# A nanobody at the helices and loop of a DUF86 protein

The site studied here, on a bacterial DUF86 domain-containing protein, poses a mixed chemical problem. Its helices present hydrophobic side chains among glutamates, while an adjoining loop offers backbone groups and small polar residues. A binder must cover the nonpolar surface without stranding polar groups that would otherwise bond to water.

Target sequence: MTNPSPLPRLTDIVEAIERIYKALGNISTFDDFKTDWQLQWIVERGVEIVSEASRHLSVELKERHPDIPWPKVAGIGNIIRHDYENVSLPIMWRLLEEYLPALEKVCRHELEVEIARRKTQQ

Starting nanobody (VHH), numbered sequentially like the target: QVQLAESGGGLVQPGGSLRLSCSASGGLFVLFTMGWYRQAPGKQRELVASIEGGSSTDTNYADSVKGRFTISRDNVEKRVYLEMNNLKPEDTAVYYCNAKNNKREYWGQGTQVTVSS

In silico complex, binder last:
């Protein structure tokens, strides 16, 4: 009994996070983020990708990393799609500041594990 | 605003080791280039080591510390470290944590490192 490979979804998450960091560049405060609608749109799309990809990760993978607030990560995409921009900006900023670094670390680790597992199966 | 706090300084004999730590609060820590600078009495502040943020984690070292010092960062805990090995009397200085990007630069208050027999 095997789960589908997490490789495509983990790759999507890591790549989206890298692009979010690149787009943020020199932004360091919420006020800077709040006043830049073009940056908000880029980050919003990146966060939506992260959120959707995370929903396709297995329960087993998520249980290995209980410190990640997986329901909050999964839920941010719905908030963005069905909410007013002013409500979603603070929530997006908290994801960027507090959760994204931990999520990136976890996803890179799980990528390494999956790549190593595939090599031993060759 | 970003606030930086150093720890781990102290008195050590030549050849000894210390590990400096800097904790950061506020801002997007992951995006800052983090660095350690030092200033000995009567001298100008000089870069000791830096580590880039974002997608790149490239490091840079002053020639006088290459091979003896190692900078690293923990983006989850928002900390940057300087492992200092084979310490020499000329490493005696106040060590400062630094965080910067193209728009802003922040400094800690400093921690004293003294290498003396």
């Amino acid at each position: 009994m095997t789960n589908p490979s997490p490789l495509p979804r983990l790759t999507d998450i890591v790549e989206a996070i890298e692009r979010i960091y690149k787009a943020l560049g020199n932004i360091s405060t919420f006020d800077d983020f709040k006043t830049d609608w073009q940056l908000q749109w880029i980050v919003e799309r990146g966060v939506e990708i992260v959120s959707e990809a995370s929903r396709h990760l297995s329960v087993e993978l998520k249980e290995r990393h209980p410190d990640i607030p997986w329901p909050k990560v999964a839920g941010i995409g719905n908030i963005i799609r069905h909410d007013y921009e002013n409500v979603s900006l603070p929530i997006m900023w908290r994801l960027l500041e507090e959760y994204l670094p931990a999520l990136e670390k976890v996803c890179r680790h799980e990528l390494e594990v999956e790549i190593a597992r595939r090599k031993t199966q060759q | 605003q970003v606030q930086l706090a150093e720890s781990g300084g102290g008195l050590v004999q030549p050849g000894g080791s210390l590990r400096l730590s800097c904790s950061a609060s506020g801002g997007l820590f992951v995006l800052f280039t983090m660095g350690w600078y030092r200033q000995a009495p009567g001298k100008q502040r000089e870069l000791v080591a830096s580590i880039e943020g974002g997608s790149s984690t490239d490091t840079n070292y002053a020639d006088s510390v290459k091979g003896r010092f190692t900078i690293s960062r923990d983006n989850v805990e928002k900390r940057v470290y300087l492992e200092m090995n084979n310490l020499k009397p000329e490493d005696t200085a106040v060590y400062y944590c630094n965080a910067k990007n193209n728009k802003r630069e922040y400094w800690g208050q400093g921690t004293q490192v003294t290498v003396s027999s």

All structures and changes in binding come from a structure prediction model, not from measurement. Each round alters the running best, initially the starting nanobody, and is compared with it.

## Around the target's loop

Round 1 puts threonine in place of Phe32, a CDR1 residue resting on the target's Ser28, and aspartate in place of Ser55, a CDR2 residue grazing the target's Glu18. The calculation strongly disfavors the pair. No reliable pose emerges, and the cost cannot yet be divided between the changes.

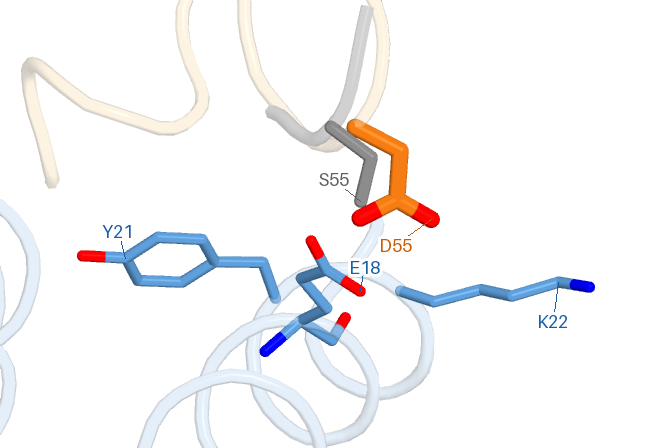
Aspartate in place of Ser55, laid onto the earlier design's pose near the target's Glu18, Tyr21 and Lys22, with the old side chain gray, the new one orange and target residues blue. The close-ups each come from a single predicted structure, whose polar contacts are dashed; some don't hold up in repeat predictions, and the text doesn't count them.

Round 2 tries tyrosine in place of both Leu28 (CDR1), which lies against the target's Trp93, Leu96 and Glu97, and Arg104 (CDR3), which bonds to the target's Ser28 and Asp32. Predicted affinity is about the same, so the starting design stays. Tyr28 adds contact with the target's Leu24 and backbone, while Tyr104 exchanges the salt bridge to Asp32 for a hydrogen bond. Gains and losses may cancel.

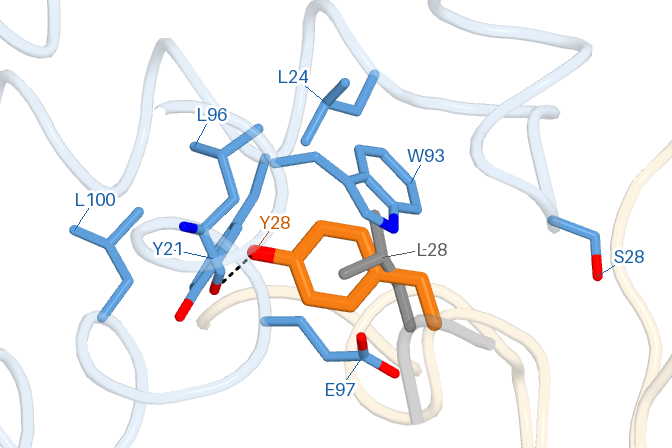
Tyrosine in place of Leu28, with the target's Leu24, Trp93, Leu96 and Glu97.

Round 3 places tyrosine at Lys103, a CDR3 residue touching the target's Asn26. The variant comes out far behind in the prediction. Its placement is uncertain, but a rigid ring may fit this polar edge less well than a flexible, charged chain.

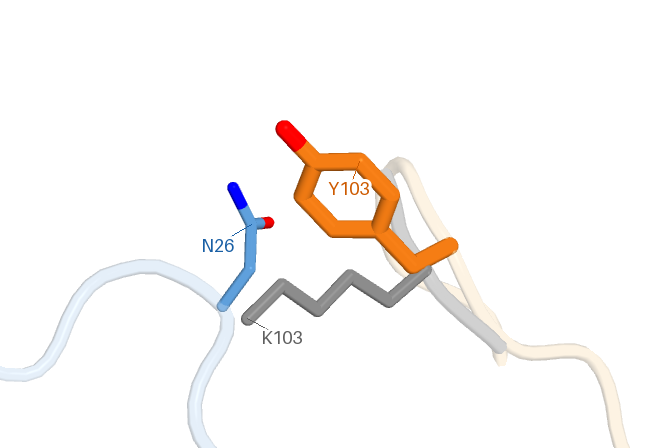
Tyrosine in place of Lys103, beside the target's Asn26.

Round 4 tests aspartate in place of Ser55 alone, at the fringe of the target's Glu18. Predicted affinity is lower, again without a dependable pose. Repulsion between carboxylates is a plausible cause, and the steeper fall in round 1 suggests that Thr32 adds a cost there.

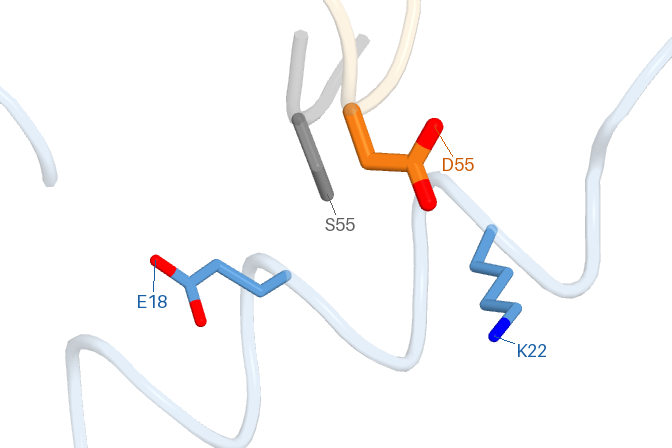
Aspartate in place of Ser55, near the target's Glu18 and Lys22.

## CDR1 and its neighbors

Round 5 introduces serine in place of Leu31, which contacts the target's Tyr21 and Leu24, and leucine in place of Phe32, which contacts the target's Ser28. The pair is favored by the calculation and becomes the running best. Ser31 still touches Leu24 and now hydrogen-bonds to the backbone of the target's Ile27, while Leu32 keeps the Ser28 contact. The binder's Leu28 and Tyr106 also reach Ser28. Smaller side chains may let CDR1 settle against the loop, though neither change is tested alone.

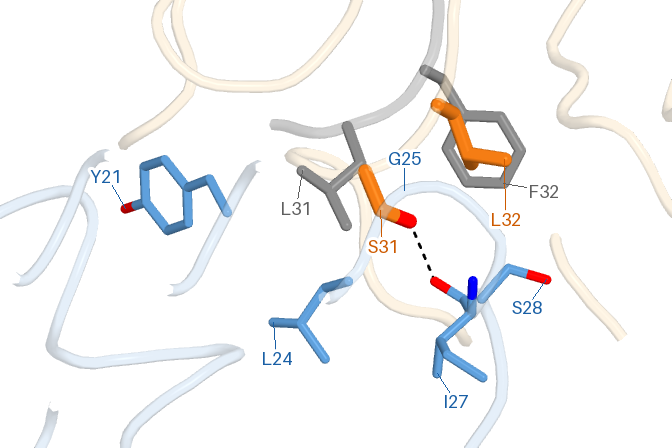
Serine in place of Leu31 and leucine in place of Phe32, with the target's Tyr21, Leu24, Ile27 and Ser28.

Round 6 combines isoleucine in place of Leu32, against the target's Ser28, with valine in place of Lys103, now only brushing the target's Asn26. This is computed to be very unfavorable. No trustworthy pose remains; branching near the backbone could strain either binder loop, or the lysine's charge could be missed.

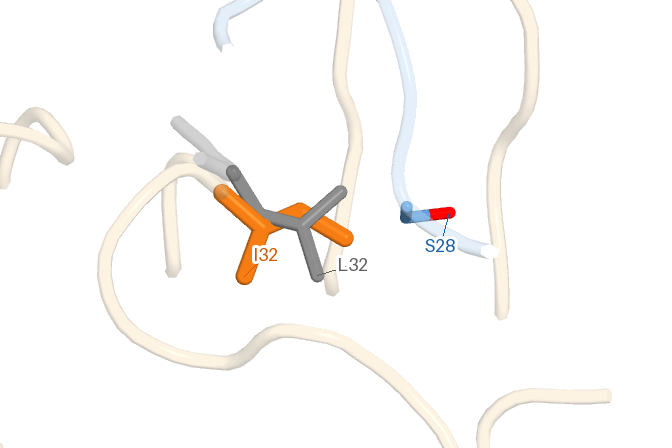
Isoleucine in place of Leu32, beside the target's Ser28.

In round 7, leucine stands in place of Val30, which leans on the target's Tyr21, and arginine in place of Tyr106, the CDR3 residue hydrogen-bonded to the target's Ser28. Predicted affinity is much lower. With the complex poorly defined, crowding at Tyr21 and loss of the hydrogen bond are both possible explanations.

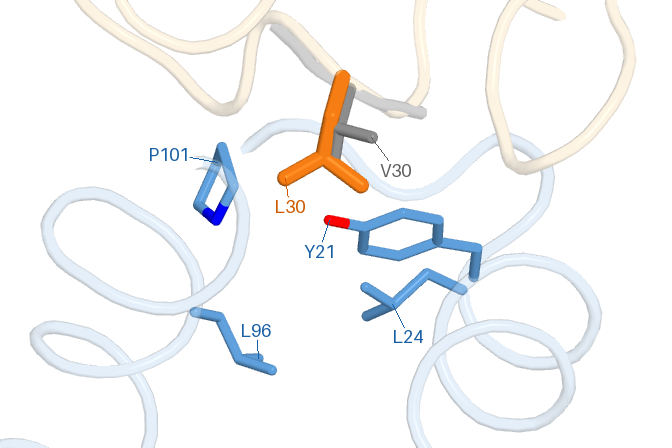
Leucine in place of Val30, with the target's Tyr21, Leu24, Leu96 and Pro101.

Round 8 puts serine in place of Gly27, a CDR1 residue skimming the target's Ser28 and Glu97, and methionine in place of Arg104, the salt-bridge partner of the target's Asp32. The design falls far behind in the prediction. Ser27 gains nothing, Met104 finds no lasting partner, and the binder's Leu28 loses the target's Leu96. CDR1 may have shifted, but either change could be responsible.

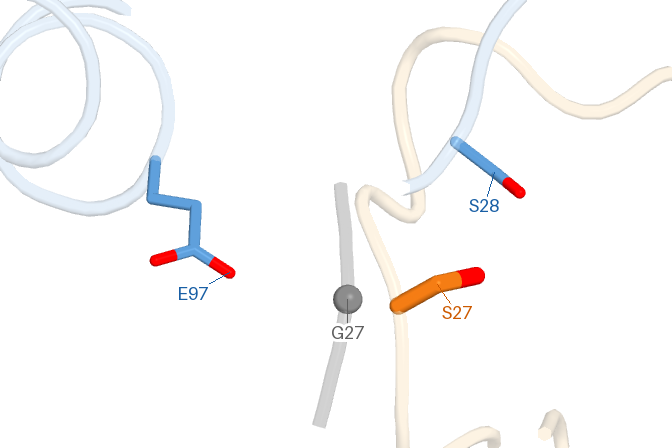
Serine in place of Gly27, near the target's Ser28 and Glu97.

## The helical face and the residues opposite it

Round 9 returns to aspartate in place of Ser55, which in the running best hydrogen-bonds to the target's Glu104. The calculation disfavors it. Asp55 lies against the target's Lys22 instead, and although the binder's Lys103 gains a salt bridge to the target's Asp32, its framework Lys78 loses one to Glu97. Serine can donate a hydrogen bond to glutamate whereas ionized aspartate repels it, which would fit round 4 as well.

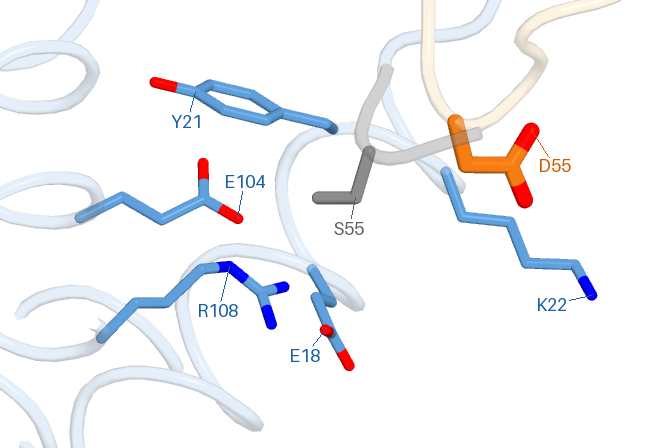
Aspartate in place of Ser55, among the target's Glu18, Lys22, Glu104 and Arg108.

Round 10 pairs isoleucine in place of Val30, on the target's Tyr21, with tyrosine in place of Lys103, at the margin of the target's Asn26. Predicted affinity drops sharply, and the binder cannot be placed reliably. Tyr103 is costly alone in round 3, so this says little about Ile30.

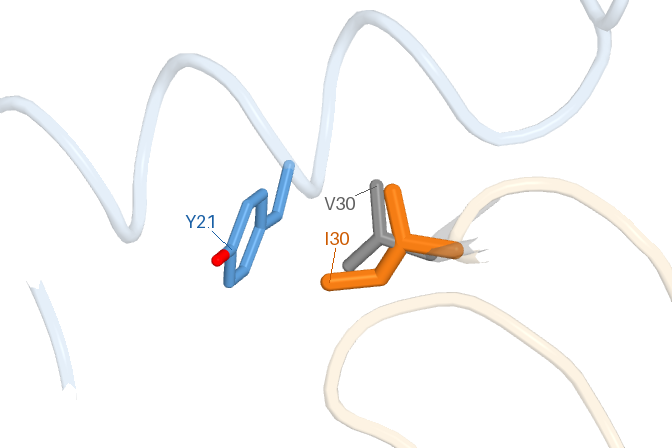
Isoleucine in place of Val30, beside the target's Tyr21.

Round 11 tries valine in place of Leu28, which touches the target's Leu24, Trp93, Leu96 and Glu97 and shares a backbone hydrogen bond with its Ser28. The change is computed to be unfavorable. Val28 keeps most of these contacts but trades Leu24 for Tyr21, while the binder's Ser55, Lys78 and Asn102 lose polar bonds. The shorter side chain may seat the binder slightly differently.

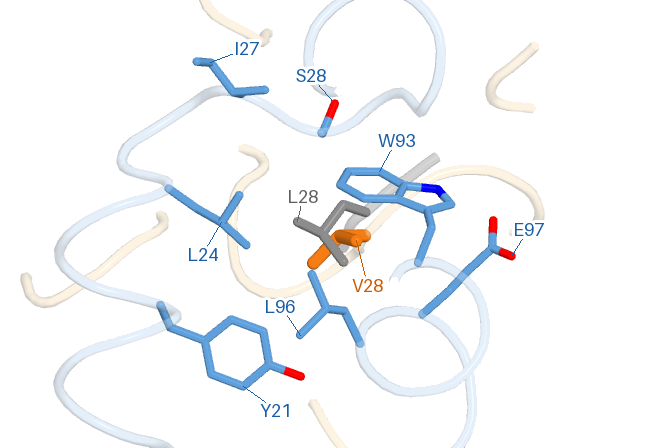
Valine in place of Leu28, with the target's Tyr21, Leu24, Trp93, Leu96 and Glu97.

Round 12 puts leucine in place of Ser31, which bonds to the backbone of the target's Ile27, and serine in place of Gly54, a CDR2 residue just reaching the target's Tyr21. The pair is strongly disfavored by the calculation. Leu31 regains Tyr21 but forfeits the hydrogen bond, and the binder's Leu28 and Leu32 no longer rest on the target's Ser28. Together with round 5, this suggests that position 31 suits a small polar residue, although Ser54 may share the cost.

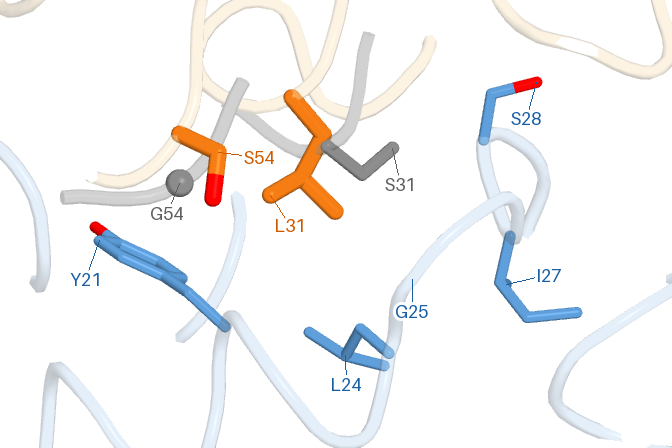
Leucine in place of Ser31 and serine in place of Gly54, with the target's Tyr21, Leu24 and Ile27.

Round 13 tests arginine in place of Gly27, which lightly touches the target's Ser28 and Glu97. Predicted affinity is far lower. Despite the nearby acid, no convincing pose forms. As may also apply in round 8, CDR1 could need glycine's small size or backbone freedom here.

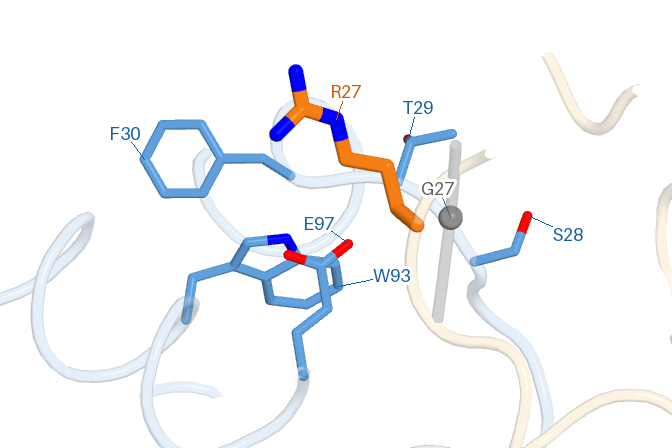
Arginine in place of Gly27, near the target's Ser28, Trp93 and Glu97.

## CDR3 and the contacts flanking Ser28 of the target

Round 14 introduces aspartate in place of Asn101, a CDR3 residue lying against the target's Asn26. It comes out ahead in the prediction and is carried forward. Asp101 hydrogen-bonds to the target's Ser28, and the binder's Ser31 adds bonds to the target's Gly25 and Asn26, although some polar contacts elsewhere lapse. A carboxylate is a strong hydrogen-bond acceptor and probably helps fix the binder against the loop.

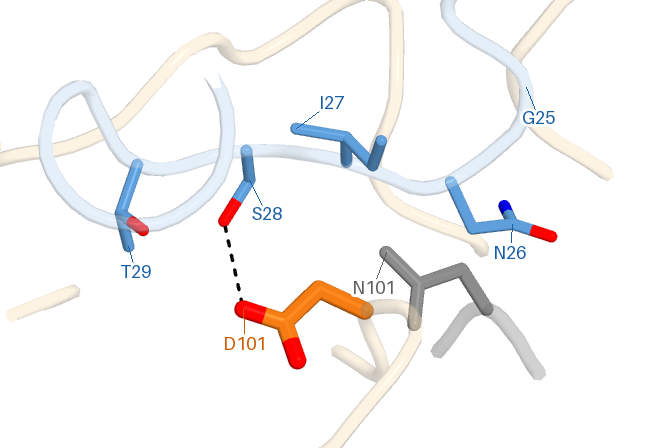
Aspartate in place of Asn101, along the target's loop from Gly25 to Thr29.

Round 15 combines valine in place of Leu28, on the target's Trp93, Leu96 and Glu97, with leucine in place of Asn102, which touches the target's Asn26 and Ile27. The calculation finds little difference, and the running best stands. Val28 again reaches the target's Tyr21; Leu102 loses Ile27 but keeps a backbone hydrogen bond to Asn26, which needs no particular side chain. The contacts do not explain why valine's earlier cost is absent.

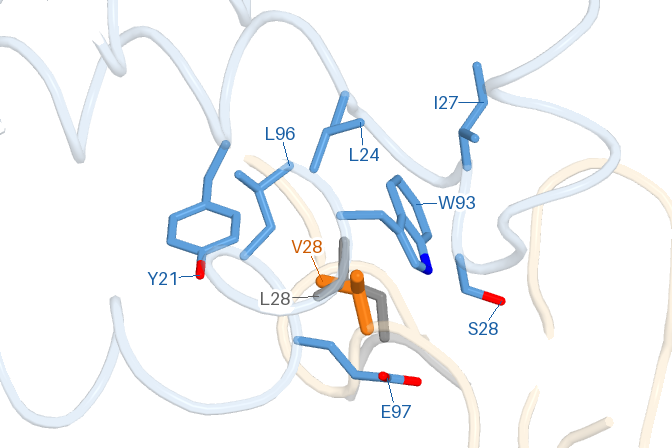
Valine in place of Leu28, with the target's Tyr21, Ser28, Trp93, Leu96 and Glu97.

Round 16 places valine at Thr33, a CDR1 residue hardly touching the target's Asn26, and glycine in place of Arg104, still paired with the target's Asp32. Predicted affinity is higher, and both changes enter the running best. Val33 remains peripheral and Gly104 has no persistent contact, but the binder's Asn102 now hydrogen-bonds to Asp32 and its Ser55 regains the target's Glu104. Glycine may let CDR3 rearrange, or valine may improve the nanobody's own packing. Either way, the arginine appears dispensable here.

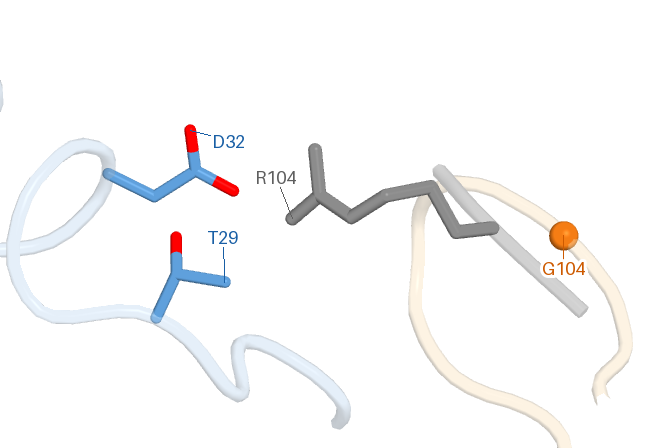
Glycine in place of Arg104, near the target's Thr29 and Asp32.

Round 17 tries arginine in place of Leu28, whose partners include the target's Leu24, Trp93 and Leu96. The change is computed to be highly unfavorable. Arg28 forms a salt bridge with the target's Glu97 but loses both leucines and the backbone bond to Ser28. An ion pair seems a poor substitute for covering this hydrophobic patch.

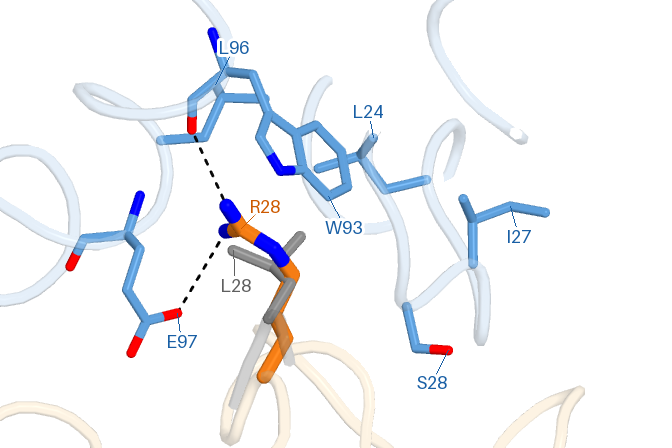
Arginine in place of Leu28, with the target's Leu24, Trp93, Leu96 and Glu97.

Round 18 puts lysine in place of Gly54, at the edge of the target's Tyr21, and histidine in place of Asp101, hydrogen-bonded to the target's Ser28. The variant comes out far behind in the prediction. Lys54 lies on Tyr21, and His101 touches Ser28 without bonding to it. That loss is consistent with round 14, but bulk at position 54 may also matter.

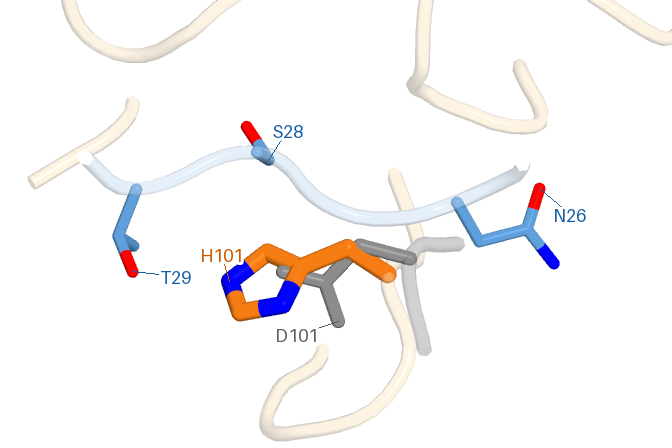
Histidine in place of Asp101, with the target's Asn26, Ser28 and Thr29.

## The interface as a whole

The best design is that of round 16, carrying Ser31, Leu32, Val33, Asp101 and Gly104. Its predicted affinity is far higher than that of the start, and its interface is modelled with confidence.

Final sequence: QVQLAESGGGLVQPGGSLRLSCSASGGLFVSLVMGWYRQAPGKQRELVASIEGGSSTDTNYADSVKGRFTISRDNVEKRVYLEMNNLKPEDTAVYYCNAKDNKGEYWGQGTQVTVSS

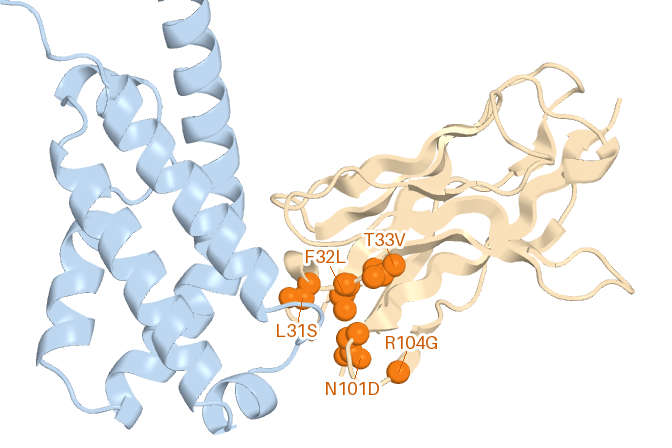
The final complex, with the target pale blue, the binder pale orange and side chains differing from the start as orange spheres.

On the helices, the predictions favor hydrophobic cover: the binder's Leu28 over the target's Leu24, Trp93 and Leu96, Val30 on Tyr21, and framework Val76 on Pro101, Ala102 and Lys105. Along the target's loop they favor compact hydrogen-bonding residues, with the binder's Ser31 and Asn102 engaging the backbone and Asp101 meeting Ser28. The target's acids are matched by donors or cations: the binder's Ser55 to Glu104, Lys78 to Glu98, and Asn102 and Lys103 to Asp32.

The clearest changes to avoid, each computed to be unfavorable alone, are arginine at binder position 27 or 28, aspartate at 55 and tyrosine at 103. Enlarging Val30 or Gly54 also fares badly, though only in combinations. Overall, the calculation prefers a nonpolar anchor on the helices with small polar side chains fitted closely to the loop.